Q: The target is a DUF427 domain-containing protein from Aminobacter: MQTGTEELKIRTFDGTVTVTFSDAVIASTTRARVVCVEGEPDVFYIPFEDIYFEMLRAMDKNVHRPDWGMAHFWSVSAVGEAADDFMWAYLAPEPAAAAVANHGAFNPESAGISAVPAEHGIHSTALPDN

The starting nanobody, numbered sequentially along its chain, is: QVQLVESGGGLVQAGGSLRLSCAASRRTDRIYAMAWFRQAPGKEREFVAKIFLDDDSTTYGDSVKGRFTISRDNAEYLVYLQMDSLKPEDTAVYYCAAVTTDREGDDYTIRTYWGQGTQVTVSS

A model of the two together, with the target as the first chain:
């Protein structure tokens, strides 16, 4: 690691975001937040109230970020399939991360993510670094 | 813009102590928190300690709880990491970080500034 500055922006996504796993709907929202880092894909954060936790199980895995605090991880299982590191979230948000507190973000390697803006195009999502 | 300078690294025997310092040189940005991270060769960067500058509350990584203490100078953006009961596993480059946030309505911009790092080596 070397000197430098890392910057991210968090804003409201105007549109609908749907998350699936093995054809099961895991989440659907019109109130997603989007985290933008230059040079990286946008990452959608979905409020917990729009996530169907029945198929999710908390993992004993945590990752600390200097800007947001501790990320917690969930696995998913549905229809005889399962994936680890499927969702992550910040449960005890530090003030800087208030915008995504109790929002889940989803691993694009295992999650089907559909983001349909009010107009033009569809944004995709990616895992945050660490 | 914030610049950070770490100092106080060095070679110490296992069981010994060392104190790191981190100074923020620019004051135009409001720093919300300052933190220490470390990185050993071939490993991912690991969280060590954080202090919130509004209320001096602190958080520690599990591997250093009870051995390391983060603190700061009352009047300055000058942060210390007291490292006691050092182990060879604590050998790493230690990086200071400072976090700033800007808010416009519901939109946030979060910036993390990193220092150059200071080497800590713990011999067995």
């Amino acid at each position: 690691m070397q000197t430098g500055t890392e910057e991210l922006k968090i804003r409201t996504f105007d549109g609908t975001v749907t998350v699936t796993f093995s054809d099961a709907v895991i989440a659907s929202t019109t109130r997603a937040r989007v985290v933008c880092v230059e040079g990286e894909p946008d990452v959608f954060y979905i409020p917990f109230e729009d996530i169907y936790f029945e198929m999710l199980r908390a993992m004993d895995k945590n990752v600390h970020r200097p800007d947001w605090g501790m990320a917690h991880f969930w696995s998913v299982s549905a229809v005889g399939e399962a994936a680890d590191d499927f969702m992550w979230a910040y449960l005890a948000p530090e003030p800087a991360a208030a915008a995504v507190a109790n929002h889940g973000a989803f691993n694009p390697e295992s999650a089907g993510i559909s983001a349909v803006p009010a107009e033009h195009g569809i944004h995709s999502t990616a895992l945050p670094d660490n | 813009q914030v610049q950070l300078v770490e100092s106080g690294g060095g070679l110490v025997q296992a069981g010994g102590s060392l104190r790191l310092s981190c100074a923020a040189s620019r004051r135009t940005d409001r720093i919300y928190a300052m933190a220490w991270f470390r990185q050993a060769p071939g490993k991912e960067r690991e969280f060590v300690a954080k202090i919130f500058l509004d209320d001096d509350s602190t958080t520690y990584g599990d591997s250093v709880k009870g051995r390391f203490t983060i603190s700061r100078d009352n009047a300055e953006y000058l942060v210390y990491l007291q490292m006691d009961s050092l182990k060879p596993e604590d050998t790493a480059v230690y990086y200071c970080a400072a976090v700033t946030t800007d808010r416009e309505g519901d939109d946030y911009t979060i910036r993390t500034y990193w220092g150059q790092g200071t080497q800590v080596t713990v011999s067995s």

A: All structures and changes in binding discussed here are computed predictions, not measurements.

Q: What happens with arginine in place of Val99 and valine in place of Tyr108, both in the binder's CDR3?

A: Computed binding goes up, and this design becomes the parent. Val99 rests against target Pro66 and Asp67, whereas arginine forms a salt bridge with Asp67. Val108 keeps the backbone hydrogen bond to target Ile10 but gives up tyrosine's packing against Ile10 and Ala99. The new charge pair may outweigh that loss.

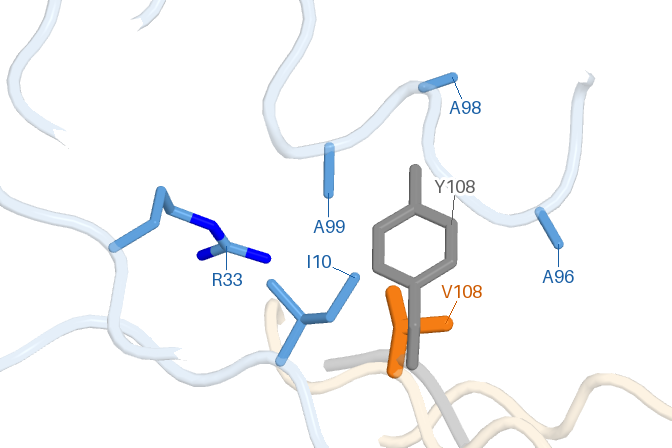
Valine (orange) in place of Tyr108 (gray), with target residues including Ile10 and Ala99 in blue. Each close-up shows one of several predicted models, with close polar atoms joined by dashes; the text goes by what most predictions agree on, which may be fewer bonds.

Q: And phenylalanine in place of Tyr32, in CDR1, with lysine in place of Asp106, in CDR3?

A: The pair is predicted to destabilize the complex, so the parent stays. Phe32 touches target Pro95 as well as Ala96, Lys106 keeps the backbone hydrogen bond to target Arg33, and binder Asp107 gains a hydrogen bond to target Thr12. The cost may come from putting a positive charge near Arg33.

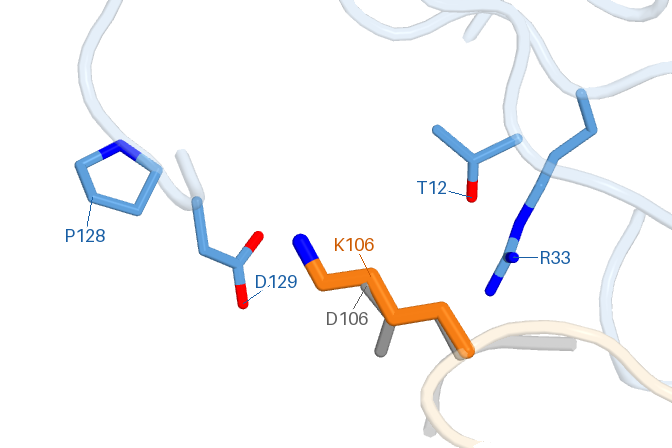
Lysine in place of Asp106, with target Thr12 and Arg33.

Q: What about leucine in place of Tyr32, tyrosine in place of Val108 and arginine in place of Thr112?

A: This design is superior by the score and becomes the parent. Leu32 covers the nonpolar target residues Pro95 and Ala96, and Tyr108 regains target Ala99. In CDR3, Arg112 keeps the backbone bond to target Glu6 and adds a salt bridge to Asp67. Together these seem to outweigh binder Trp114's lost contacts with target Gly4 and Glu6.

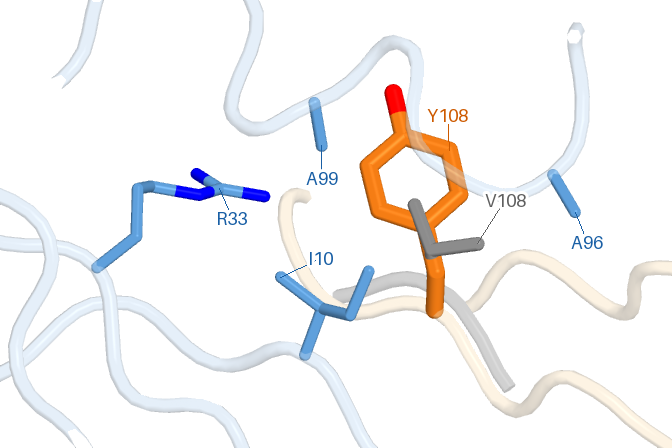
Tyrosine in place of Val108, with target Ile10 and Ala99.

Q: How do isoleucine in place of Asp107 and phenylalanine in place of Tyr108 fare?

A: Computed binding goes down sharply. Asp107 lies against target Arg11 and hydrogen-bonds to the backbone of Thr12; isoleucine cannot make that bond and only grazes the target. Phe108 also loses target Ala99, so either mutation could be responsible.

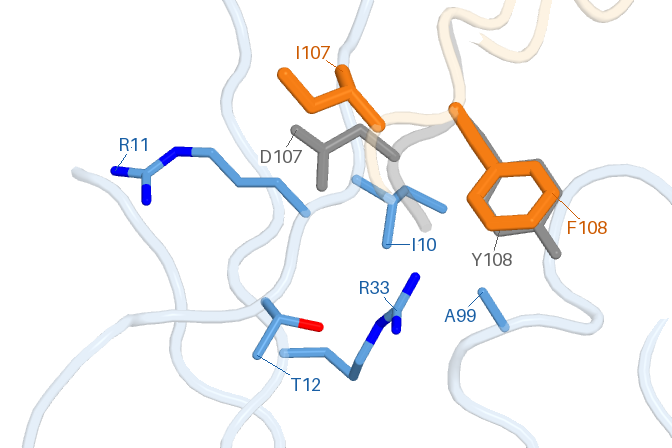
Isoleucine in place of Asp107 and phenylalanine in place of Tyr108, with target Arg11, Thr12 and Ala99.

Q: Further along CDR3, what of arginine in place of Ile110 and phenylalanine in place of Tyr113?

A: They are expected to reduce affinity greatly. In the parent, Ile110 nestles against target Leu8 and Ala96, and Tyr113 touches target Thr5. The new design cannot be placed reliably, but a charged arginine plausibly suits that nonpolar spot poorly.

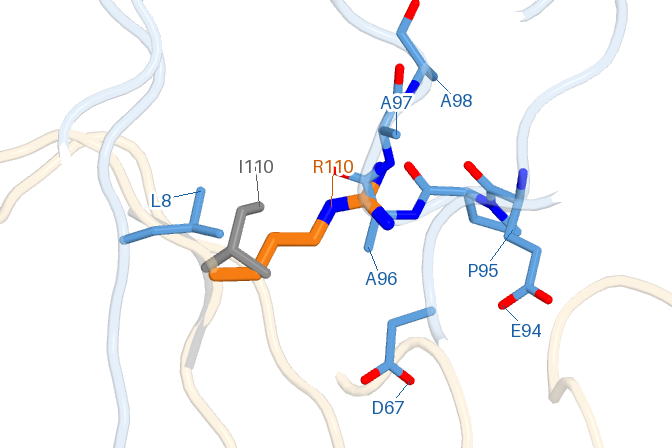
Arginine in place of Ile110, overlaid on the parent's pose, with target Leu8 and Ala96.

Q: Suppose there is glycine in place of Asp107, with phenylalanine in place of Tyr108?

A: That design is far inferior by the score. Glycine has no side chain to reach target Thr12, Phe108 loses target Ala99, and binder Ile110 slips off target Ala96. A new salt bridge from binder Glu104 to target Lys9 apparently cannot compensate.

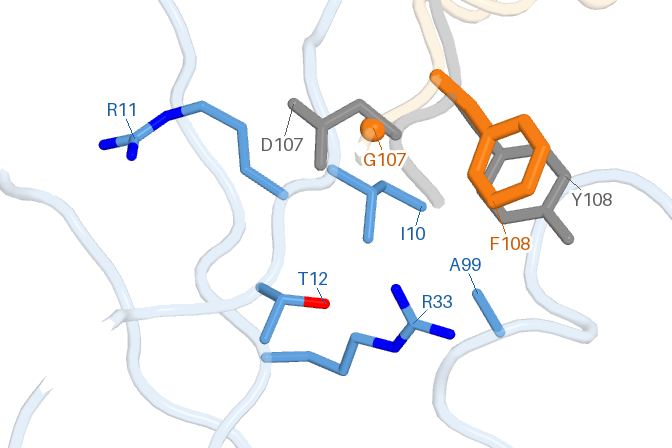
Glycine in place of Asp107 and phenylalanine in place of Tyr108, with target Ile10, Arg11 and Thr12.

Q: What comes of histidine in place of Arg99 and leucine in place of Asp107?

A: They are predicted to destabilize the complex severely, and no dependable binding geometry emerges. Mostly neutral histidine would probably forfeit the salt bridge to target Asp67, and leucine's side chain cannot hydrogen-bond to target Thr12.

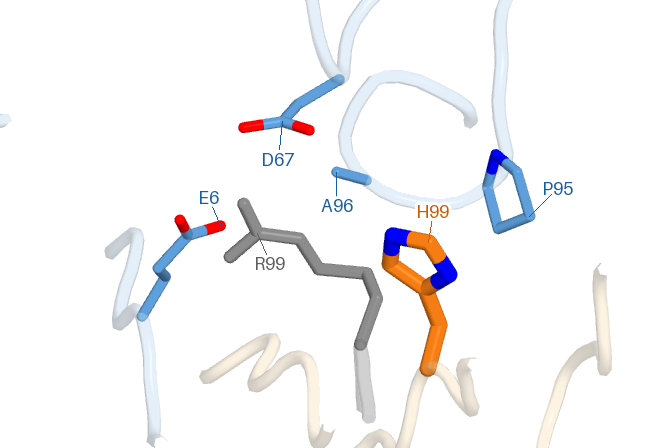
Histidine in place of Arg99, with target Asp67 and Ala96.

Q: And leucine in place of Arg99, with glutamine in place of Arg103, also in CDR3?

A: These are expected to enhance affinity, and both pass into the new parent. Leu99 still lies against target Asp67 and Ala96, without the salt bridge. With binder Arg112 already pairing with Asp67, a nonpolar side chain may serve better than another charge. Position 103 has no lasting contact before or after, though it may contribute indirectly.

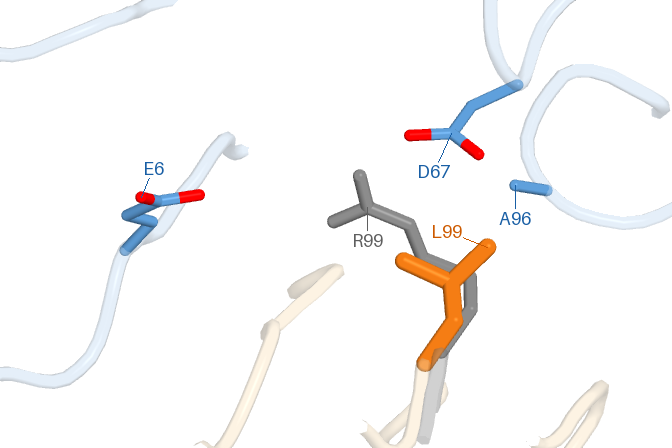
Leucine in place of Arg99, with target Glu6, Asp67 and Ala96.

Q: What about tyrosine in place of Leu99, glutamate in place of Asp107 and methionine in place of Ile110?

A: Computed binding goes down steeply, and the binder shifts. Tyr99 loses hold of the target, Glu107 moves from target Arg11 and Thr12 to Lys9, and Met110 keeps its backbone bond to target Leu8 but loses the packing there. Hydrogen bonds to target Arg33 and Lys9 also vanish. The larger or longer side chains may not fit the parent's arrangement.

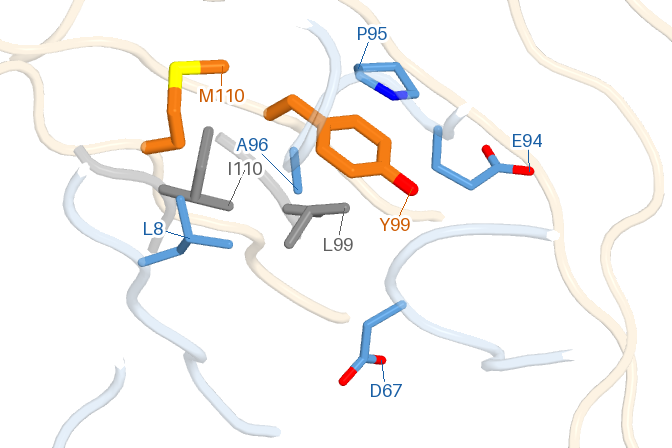
Tyrosine in place of Leu99 and methionine in place of Ile110, with target Leu8, Asp67 and Ala96.

Q: How about arginine in place of Leu99, asparagine in place of Asp107 and asparagine in place of Arg111?

A: By the score this is much inferior, and its placement is uncertain. Neutral asparagine cannot reproduce Arg111's salt bridge with target Glu7 or Asp107's charge beside target Arg11. Those losses may matter, but the contacts cannot confirm it.

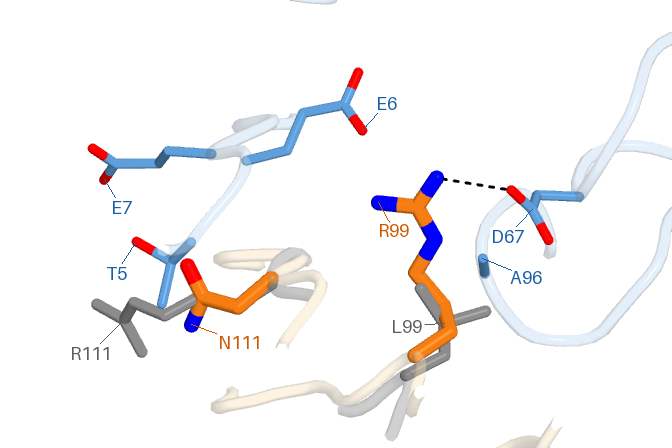
Arginine in place of Leu99 and asparagine in place of Arg111, with target Glu7 and Asp67.

Q: What do glutamate in place of Asp107 and leucine in place of Tyr108 do?

A: Computed binding is essentially unchanged, and the parent is kept. Glu107 trades the bond to target Thr12 for salt bridges with Lys9 and Arg11. Leu108 leans on target Ile10 instead of Ala99, and binder Asp106 switches from target Arg33 to Thr12. Gains and losses appear to cancel.

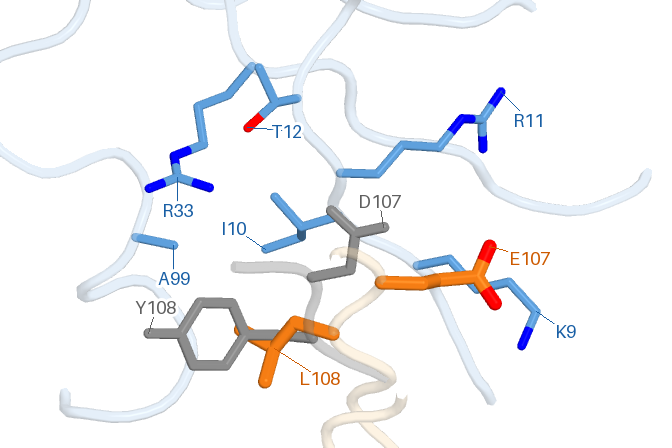
Glutamate in place of Asp107 and leucine in place of Tyr108, with target Lys9, Ile10 and Arg11.

Q: And serine in place of Tyr108, with glutamate in place of Arg112?

A: A large reduction in affinity is expected, with no trustworthy pose. Arg112 pairs with target Glu6 and Asp67, which would likely repel glutamate. Serine is probably too small to reach target Ala99 as tyrosine does.

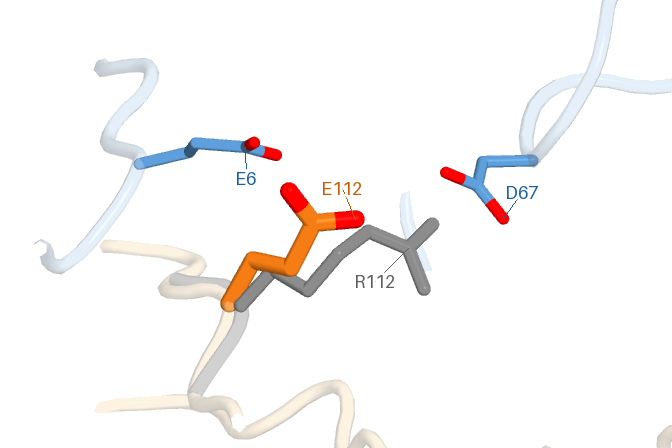
Glutamate in place of Arg112, overlaid on the parent's pose, with target Glu6 and Asp67.

Q: What follows from glycine in place of Asp54, in CDR2, and tyrosine in place of Arg112?

A: Computed binding goes down. Tyr112 retains the backbone bond to target Glu6 but loses the salt bridges with Glu6 and Asp67. That seems the likelier cause, since Asp54 only brushes target Pro95, although glycine could also loosen its loop.

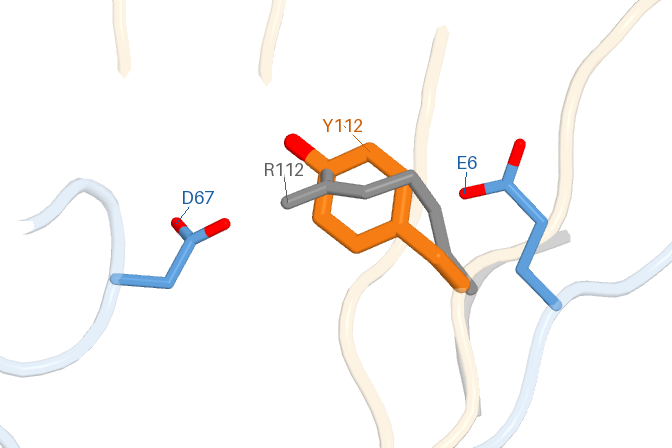
Tyrosine in place of Arg112, with target Glu6 and Asp67.

Q: How does the design with alanine in place of Leu32 and phenylalanine in place of Tyr108 compare?

A: It is far inferior to the parent by the score. Ala32 no longer reaches target Pro95 and Ala96, while Phe108 here keeps tyrosine's contacts. That points to lost nonpolar packing at position 32, though every design carrying Phe108 so far also fares badly.

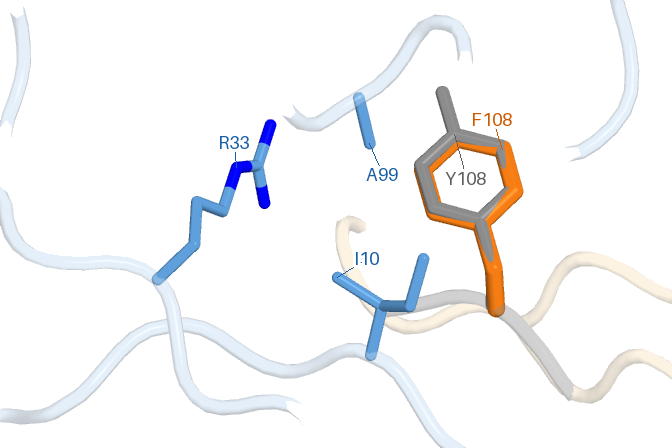
Phenylalanine in place of Tyr108, with target Ile10, Arg33 and Ala99.

Q: What about aspartate in place of Lys50, in CDR2, and isoleucine in place of Tyr108?

A: Strong destabilization of the complex is predicted. Lys50 forms salt bridges with target Asp67 and Glu94; aspartate removes them and sets a negative charge beside Asp67, which probably repels it. Ile108 also loses target Ala99, and binder Asp107 loses its bond to target Thr12.

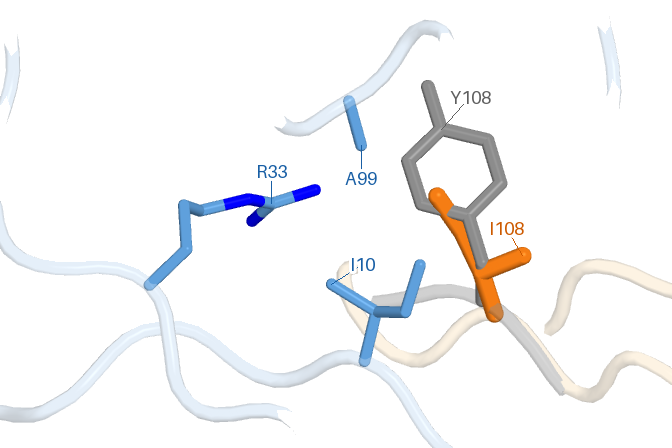
Isoleucine in place of Tyr108, with target Ile10 and Ala99.

Q: And lysine in place of Leu99, asparagine in place of Arg112 and glutamine in place of Tyr113?

A: These mutations are expected to reduce affinity. Lys99 gains a salt bridge to target Asp67, but binder Lys50 loses its own, and Asn112 keeps only the backbone bond to target Glu6. Position 113 has no persistent contact either way. A charge at 99 seems a poor substitute for one at 112.

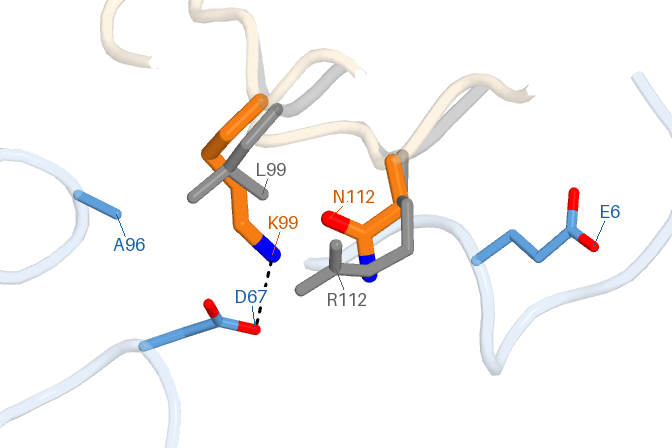
Lysine in place of Leu99 and asparagine in place of Arg112, with target Glu6 and Asp67.

Q: What happens with asparagine in place of Asp107, glutamate in place of Tyr108 and alanine in place of Arg112?

A: Computed binding goes far down, and the binder has no reliable position. Alanine cannot pair with target Glu6 and Asp67, Asn107 removes the charge near target Arg11, and Glu108 would bring one to nonpolar target Ala99. Any of these could contribute.

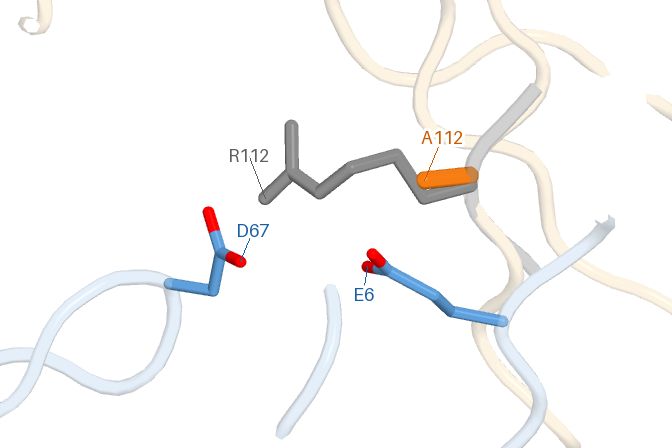
Alanine in place of Arg112, overlaid on the parent's pose, with target Glu6 and Asp67.

Q: How do asparagine in place of Tyr108 and valine in place of Ile110 fare?

A: They are predicted to destabilize the complex greatly. Both side chains shrink, which may thin the packing against target Ala99, Leu8 and Ala96, but the modelled pose is too uncertain to show this.

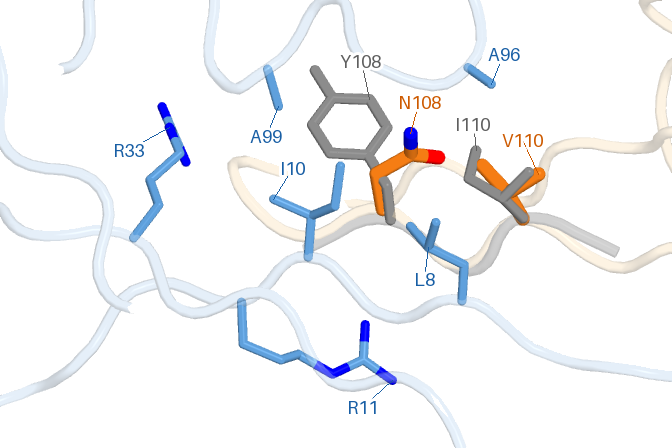
Asparagine in place of Tyr108 and valine in place of Ile110, with target Leu8, Ala96 and Ala99.

Q: Which design is best overall?

A: The one with leucine in place of Tyr32, leucine in place of Val99, glutamine in place of Arg103 and arginine in place of Thr112. It is far superior to the start by the score, and its interface is confidently predicted. Its sequence is: QVQLVESGGGLVQAGGSLRLSCAASRRTDRILAMAWFRQAPGKEREFVAKIFLDDDSTTYGDSVKGRFTISRDNAEYLVYLQMDSLKPEDTAVYYCAALTTDQEGDDYTIRRYWGQGTQVTVSS

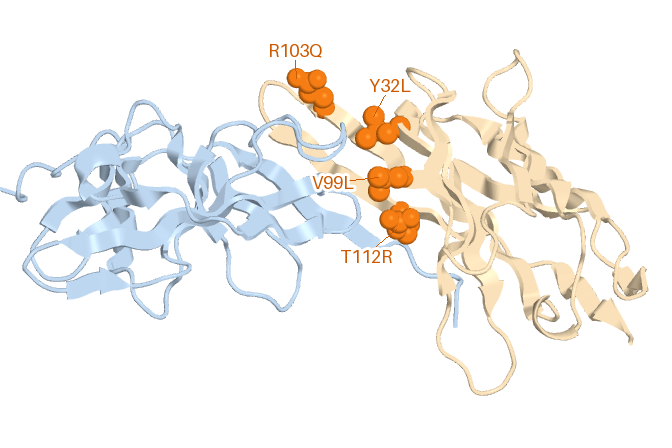
The whole final complex, with the target pale blue, the binder pale orange and side chains that differ from the start as orange spheres.

Q: What does this target want from a binder?

A: The predictions favor a CDR3 running along the target's strand, with binder positions 108, 110 and 112 making backbone hydrogen bonds to target Ile10, Leu8 and Glu6. Because the mutations always come in groups, individual side-chain preferences are inferences.

Positive side chains are favored opposite the target's acids: Arg112 at Glu6 and Asp67, Lys50 at Asp67 and Glu94, and Arg111 at Glu7. An acid suits binder position 107, beside target Arg11. Binder Leu32, Leu99 and Ile110 supply nonpolar packing around target Ala96, and binder Phe52 covers target Glu94 and Pro95. Tyrosine suits position 108, though valine and leucine are tolerated in some combinations.

The predictions argue against acids at binder positions 50 or 112, neutral residues at 107 or 112, shrinking Leu32, replacing Ile110, and phenylalanine or small polar side chains at 108.